Editing a minibinder against the DNA repair protein RadC

The target, RadC from Flavobacteriaceae (possibly a single domain): MFYQNWDIDQLYLQESFKVMLLNNANRVKGIFEVSKGGITGTLVDVRIIFGVALKSMTTAMILAHNHPSGTLKPSMPDRTLTVKIQKAAEFLDIKLLDHLIISPYSEYFSFADEGIL

The starting 69-residue minibinder: SHAEQLAQMASAIKQLADYVKKNPGDKLAKFNLKRYQKAYNEAKKTPKKKKKFLVELTLALLFVQRINQ

Predicted complex (target, then binder):
């Protein structure tokens, strides 16, 4: 007899990529969902991110995405995307404060804590 | 500001507490309620801006969004 101790919510969590939009006082103005992907990944359009950021007069942002698997280590595409967003943010005078990878259990990996941001 | 971030965390904690009352079997929500309350209380005692509190606020807001769908 085998009992699986899986949390059903964990099994059905989709990978999604979100942007926390902050004002000059570092108050969170909103959370914008950029994309909701399938099990294998999430597509992120940088133009959409900055379109929303500029329309909302955003001065700082935090990137956040979840890995339904619970894996916290960033993939190479995660790293490449982060660099691309960081460069675009610099040109637009928007601070990219962090990128968080979040497990279903609210554990996280912080790019800023690990010195890669 | 720190005060604005504390207010946002307090609001998230209230929403999470209401959810836990309606969903007493959700163990993760109960754990996160205690976690974010602790983070709020510590940030309130020590008004130093810390990146750690901003991370906890981000996590709390994302979790509240998740339970609200």
């Amino acid at each position: 007899m085998f009992y699986q101790n899986w949390d059903i919510d964990q099994l059905y969590l989709q990978e999604s990529f979100k942007v926390m939009l902050l004002n000059n006082a570092n108050r969170v103005k909103g959370i914008f969902e950029v994309s909701k992907g399938g099990i294998t990944g999430t597509l992120v359009d940088v133009r959409i991110i900055f379109g929303v950021a500029l329309k909302s007069m955003t001065t700082a942002m935090i990137l956040a995405h979840n890995h339904p698997s619970g894996t916290l280590k960033p993939s190479m595409p995660d790293r490449t995307l982060t660099v691309k967003i960081q460069k675009a943010a610099e040109f637009l005078d928007i601070k990219l404060l962090d990128h968080l990878i979040i497990s279903p259990y609210s554990e996280y990996f912080s790019f800023a804590d690990e010195g890669i941001l | 500001s720190h005060a604005e971030q504390l207010a946002q965390m307090a609001s998230a904690i209230k929403q999470l507490a209401d959810y836990v009352k309606k969903n007493p079997g959700d163990k993760l929500a109960k754990f996160n309620l205690k976690r974010y309350q602790k983070a709020y209380n510590e940030a309130k005692k020590t008004p130093k801006k810390k990146k750690k509190f901003l991370v906890e606020l981000t996590l709390a807001l994302l979790f509240v969004q998740r339970i609200n769908q």

The binder's third helix lies across a hydrophobic patch on the target's strands, including Met20, Leu22, Ile31, Ile62, Leu100, Ile102 and Tyr108. Its first helix meets the target around Asn26 and Val28, and its second around Tyr105 and Ser106. Every structure and binding verdict here comes from computation, not experiment. Each variant is compared with the parent sequence, the best design up to that point.

1. What does F31H do in the binder's second helix? Prediction: affinity is higher. Neither phenylalanine nor the more polar histidine holds a steady contact with the target, so the contacts leave the gain unexplained. His31 joins the parent sequence.

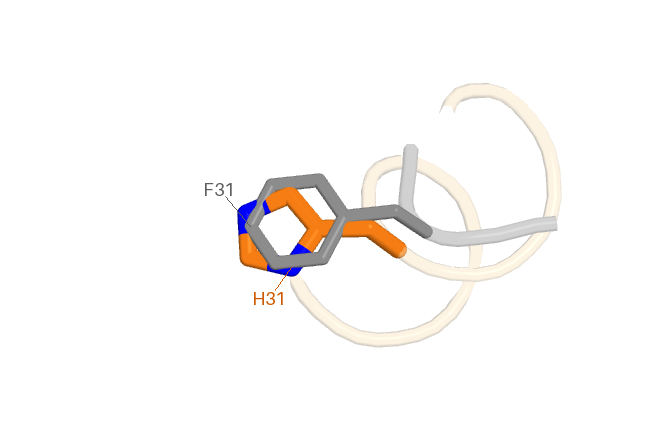
F31H with no target residue near enough to draw; close-ups show old side chains in gray, new ones in orange and target residues in blue. Each close-up shows one of several predicted models, with close polar atoms joined by dashes; the description keeps to bonds found in a majority of the models.

2. How do L28R and T58V fare together? Prediction: the pair is expected to hurt. Binder Leu28 rests against target Tyr105; arginine keeps that contact and adds a salt bridge to Asp9 and a hydrogen bond to Tyr12. Binder Val58, like threonine, touches target Met20 and Leu100. Elsewhere, binder Arg66 loses its hydrogen bond to the target's Pro104 backbone, which may offset the additions.

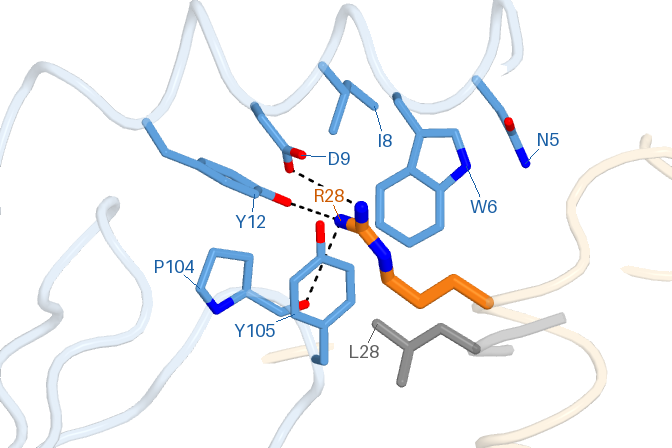
L28R near target Asp9, Tyr12 and Tyr105.

3. What happens with K51Y and Q65K? Prediction: affinity is far lower. In the parent sequence, Lys51 grazes target Leu97 and Ala112, while Gln65 hydrogen-bonds to target Lys18 and leans on Ile31. The variant has no reliable modelled placement, and either edit could be responsible.

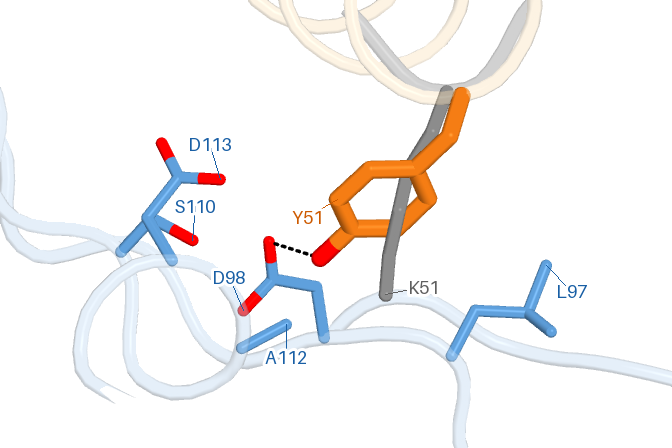
K51Y near target Leu97, Asp98, Ala112 and Asp113.

4. And L28R by itself? Prediction: it is expected to hurt badly. The arginine gives up target Tyr105, pairs with Asp9 and hydrogen-bonds to the Pro104 backbone, while binder Arg66 loses its own bond there. The two arginines may compete for one spot. The milder loss in variant 2 suggests that T58V cushions this edit.

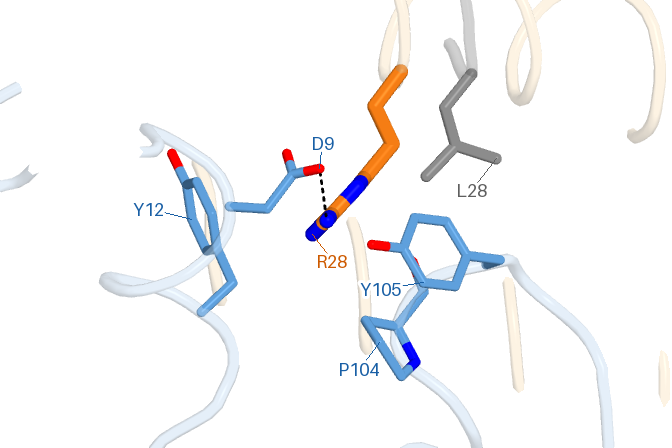
L28R beside target Asp9, Pro104 and Tyr105.

5. How does L61W sit in the third helix? Prediction: affinity is lower. Tryptophan keeps leucine's contacts with target Met20 and Val28 and reaches Ile31 too, but binder Leu54 comes away from target Leu22. The bulky ring may disturb how the helix seats.

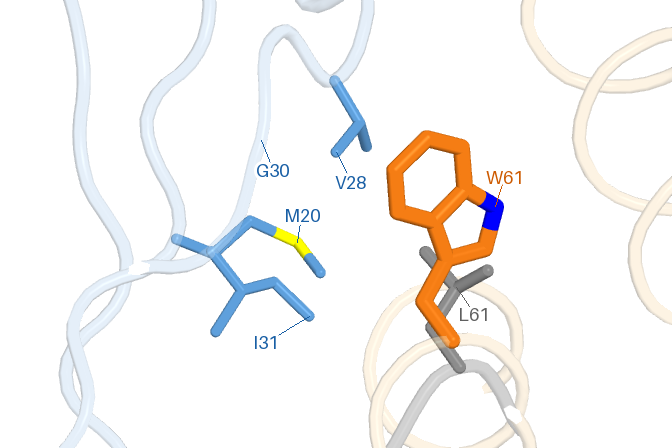
L61W among target Met20, Val28 and Ile31.

6. What about L61P? Prediction: affinity drops sharply. The leucine that covers target Met20 and Val28 is gone, and no dependable binding arrangement emerges. Proline lacks the backbone NH that a helix needs, so it probably distorts this one.

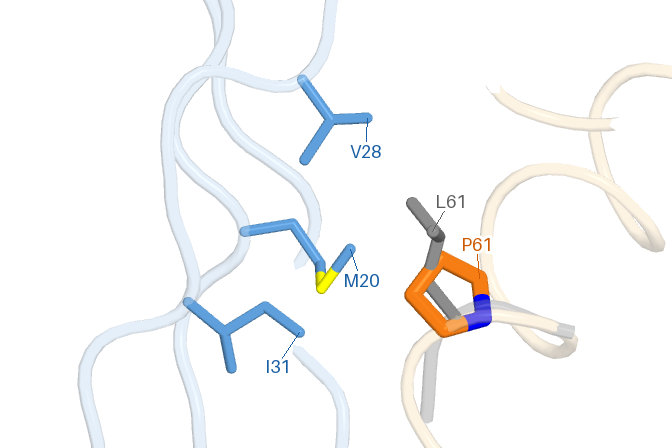
L61P laid onto the parent's pose, with target Met20, Val28 and Ile31.

7. Does F63I make a difference? Prediction: it is expected to hurt. Both side chains only brush target Ser106, yet binder Arg66 loses its bond to target Pro104, and binder Gln5 its packing against target Asn26. The effect may be indirect, perhaps through the binder's own fold.

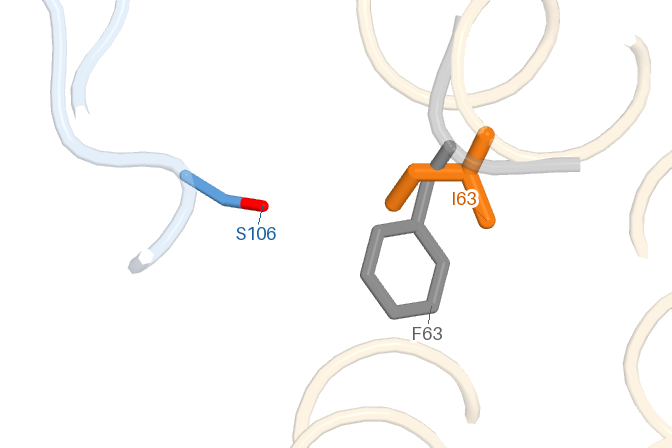
F63I beside target Ser106.

8. What comes of L57G with L61R? Prediction: affinity is much lower. Binder Leu57 lightly touches target Val28, and binder Leu61 covers both it and Met20; the variant cannot be placed with confidence. Glycine tends to loosen helices and arginine brings charge to a greasy surface, so both edits are plausible causes.

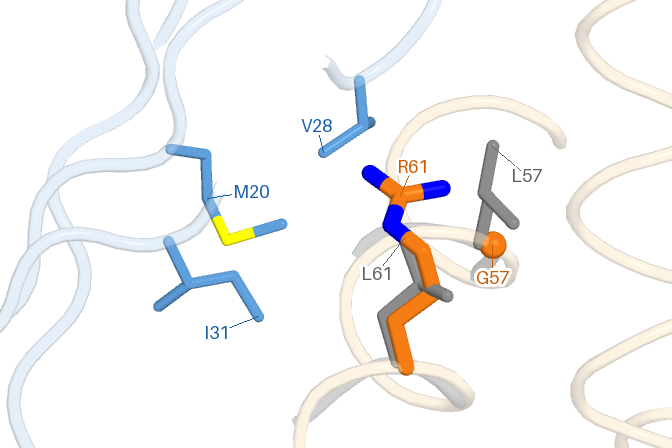
L57G and L61R laid onto the parent's pose, with target Met20, Val28 and Ile31.

9. How do S1H and Q69Y, at the binder's two ends, perform? Prediction: they are expected to hurt. Binder Ser1 shares a backbone hydrogen bond with target Ala25, which histidine merely skims. Binder Gln69 rests on target Tyr12, whereas tyrosine finds no lasting partner. Either loss could matter.

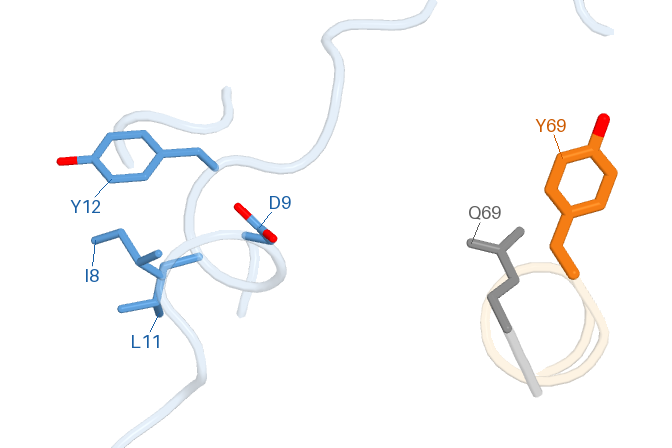
Q69Y near target Asp9, Leu11 and Tyr12.

10. What follows from Q65K with R66K? Prediction: affinity is far lower. Binder Lys65 still touches target Ile31 but drops the hydrogen bond to Lys18. Binder Lys66 gives up arginine's hold on target Tyr12 and Pro104, only grazing Asp7 and Leu11. Binder Leu62 also leaves target Met20, so the disruption reaches the central patch.

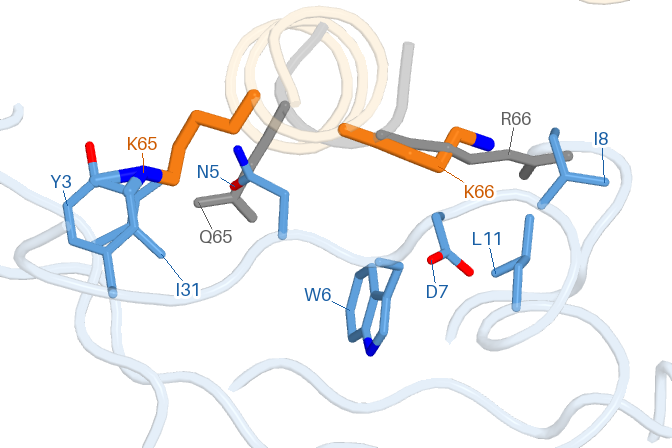
Q65K and R66K, with target Asp7, Leu11 and Ile31.

11. How does Q5N combine with T58V? Prediction: the pair is expected to help. The shorter binder Asn5 keeps the hydrogen bond to the target's Asn26 backbone but no longer packs there. Binder Val58 retains target Met20 and Leu100, although binder Leu61 loses Met20. Trading threonine's hydroxyl for a methyl plausibly suits this nonpolar patch, consistent with variants 2 and 4, but the credit here cannot be split. Both edits enter the parent sequence.

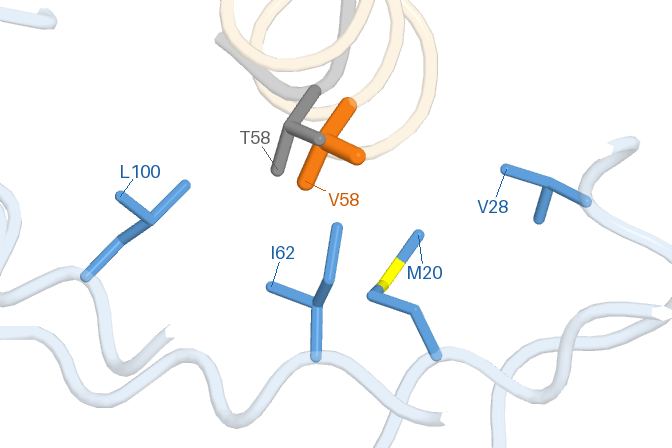
T58V among target Met20, Val28, Ile62 and Leu100.

12. What do K51H and Q65E do? Prediction: affinity falls steeply. In the updated parent sequence, Lys51 forms a salt bridge with target Asp98; histidine, usually uncharged, touches target Phe91 instead. Binder Glu65 has no steady contact to replace the bond to target Lys18. The whole binder shifts, and its Lys27 and Leu28 leave target Trp6.

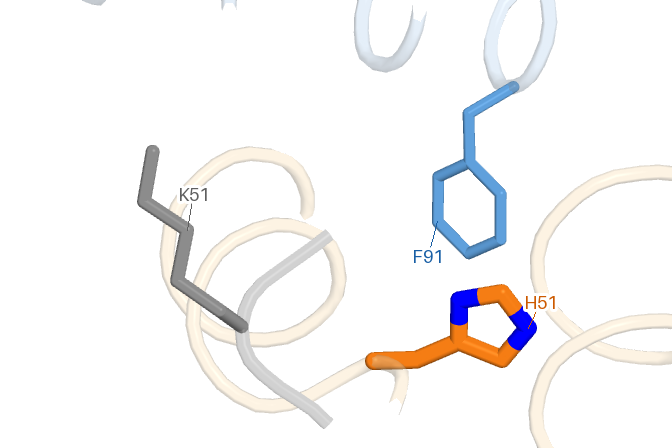
K51H beside target Phe91, with the old binder laid onto the new pose.

13. And Q65E alone? Prediction: affinity is lower. Glutamate turns the hydrogen bond with target Lys18 into a salt bridge and touches Ile31, but binder Lys27 and Leu28 again lose target Trp6. The charge pair may not repay the cost of stripping water from it. Since variant 12 falls further, K51H probably adds harm there.

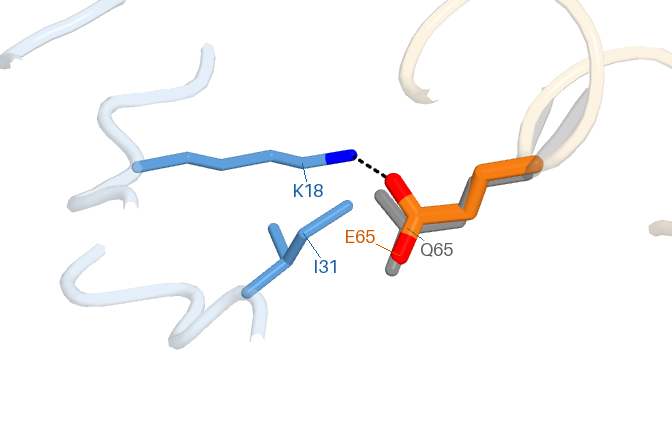
Q65E with target Lys18 and Ile31.

14. What is the effect of L54V? Prediction: it is expected to hurt. Leucine nestles against target Leu22 and Ile62, while valine, one carbon shorter, scarcely reaches Ile62. The contacts with target Trp6 go too. This spot appears to need leucine's reach as well as its hydrophobicity.

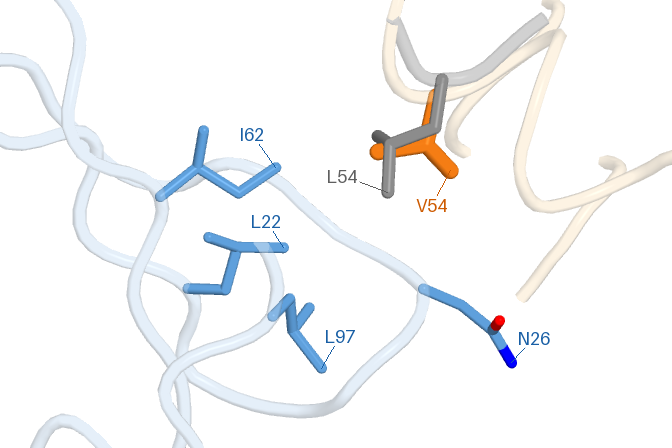
L54V near target Leu22, Ile62 and Leu97.

15. How do H31Q and R66L fare? Prediction: affinity is much lower. Binder Arg66 now pairs with target Asp9, rests on Leu13 and bonds to the Pro104 backbone; leucine keeps none of this. Binder His31 just brushes target Tyr3, whereas glutamine meets target Met57 as the binder adopts a different pose. Losing arginine is a likely contributor, though the edits are not separated.

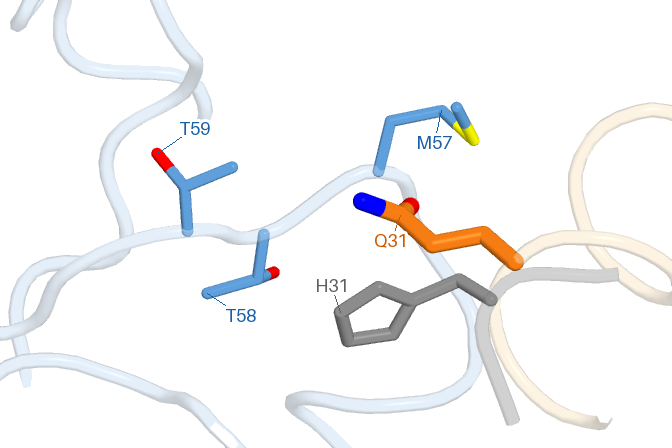
H31Q near target Met57, Thr58 and Thr59, with the old binder laid onto the new pose.

16. What about R66K on its own? Prediction: affinity is lower. Lysine keeps the charge but only lies against target Tyr12, giving up Asp9, Leu13 and Pro104. Arginine's longer, forked side chain can donate hydrogen bonds in several directions, which seems to matter more than charge alone.

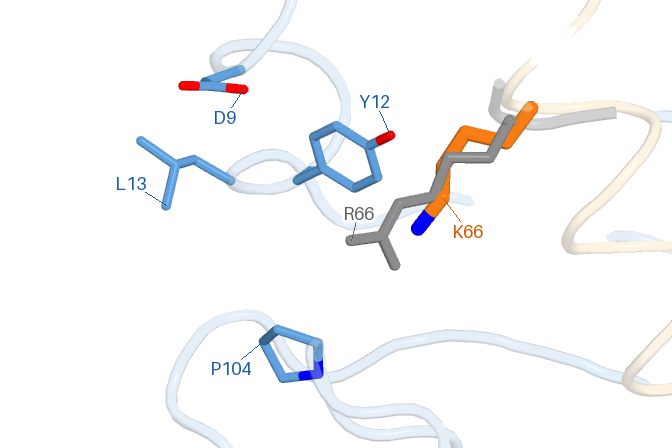
R66K with target Asp9, Tyr12, Leu13 and Pro104.

17. What happens with H31M and L62W? Prediction: the combination is expected to hurt. Binder Met31 loses the faint touch on target Tyr3. Binder Trp62 abandons leucine's partners, target Met20 and Ile31, for a broader, more polar set including Lys18, His65 and Asn66. Despite gains elsewhere, binder Leu54 loses target Ile62, and the contacts with target Trp6 vanish. The ring may fit poorly, but removing His31 could also contribute.

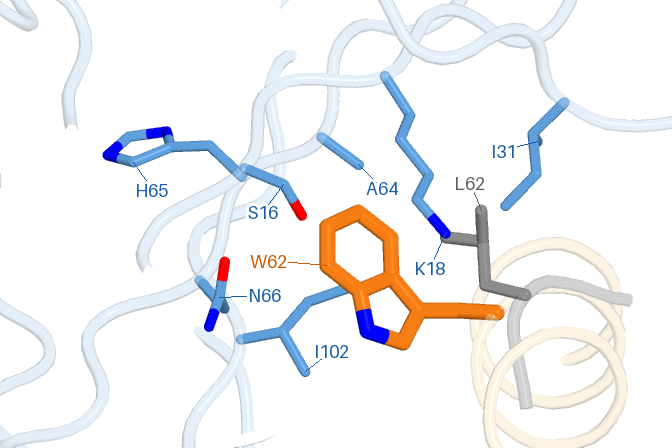
L62W near target Lys18, Ile31, His65, Asn66 and Ile102.

18. What does Q65R do? Prediction: affinity is about the same. Arginine drops the hydrogen bond to target Lys18 and lies against Ile31 instead. That bond therefore looks replaceable, and positive charge here is not enough to explain variants 3 and 10. The parent sequence keeps Gln65.

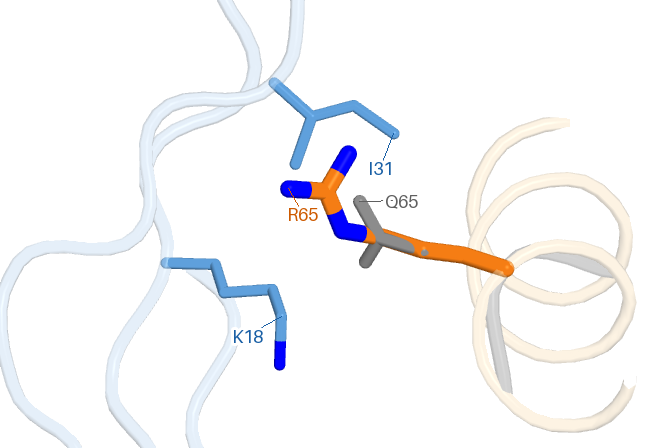
Q65R with target Lys18 and Ile31.

The best design is variant 11, carrying Q5N, F31H and T58V, with a confidently modelled interface and higher predicted affinity than the start: SHAENLAQMASAIKQLADYVKKNPGDKLAKHNLKRYQKAYNEAKKTPKKKKKFLVELVLALLFVQRINQ

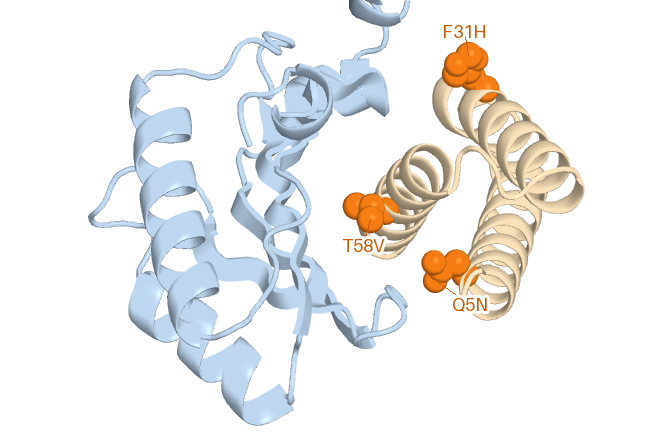
The final complex, with the target pale blue, the binder pale orange and side chains that differ from the start as orange spheres.

So what does RadC want from a binder? The predictions favor an intact helix bearing medium-sized hydrophobic side chains: binder Leu54 on target Leu22 and Ile62, Val58 on Met20 and Leu100, Leu61 on Val28, and Leu62 on Met20 and Ile31. Binder Val55 and Leu59 complete the patch around target Tyr108, though neither is varied here.

At the rim, they favor binder Arg66 for target Asp9 and Pro104, Lys51 near target Asp98, Leu28 against target Trp6 and Tyr105, and glutamine or arginine at binder position 65. The binder's Asn5, Gln8, Asn32 and Arg35 supply further hydrogen bonds, and its His31 and Phe63 are worth keeping despite minimal contact.

The predictions argue against shortening binder Leu54, putting proline or tryptophan at 61, and swapping Arg66 for lysine. Variants with glycine at 57 or tryptophan at 62 also fare poorly, though only in combination. Finally, an added salt bridge is no guarantee: Arg28 and Glu65 each make one, and each lowers predicted affinity.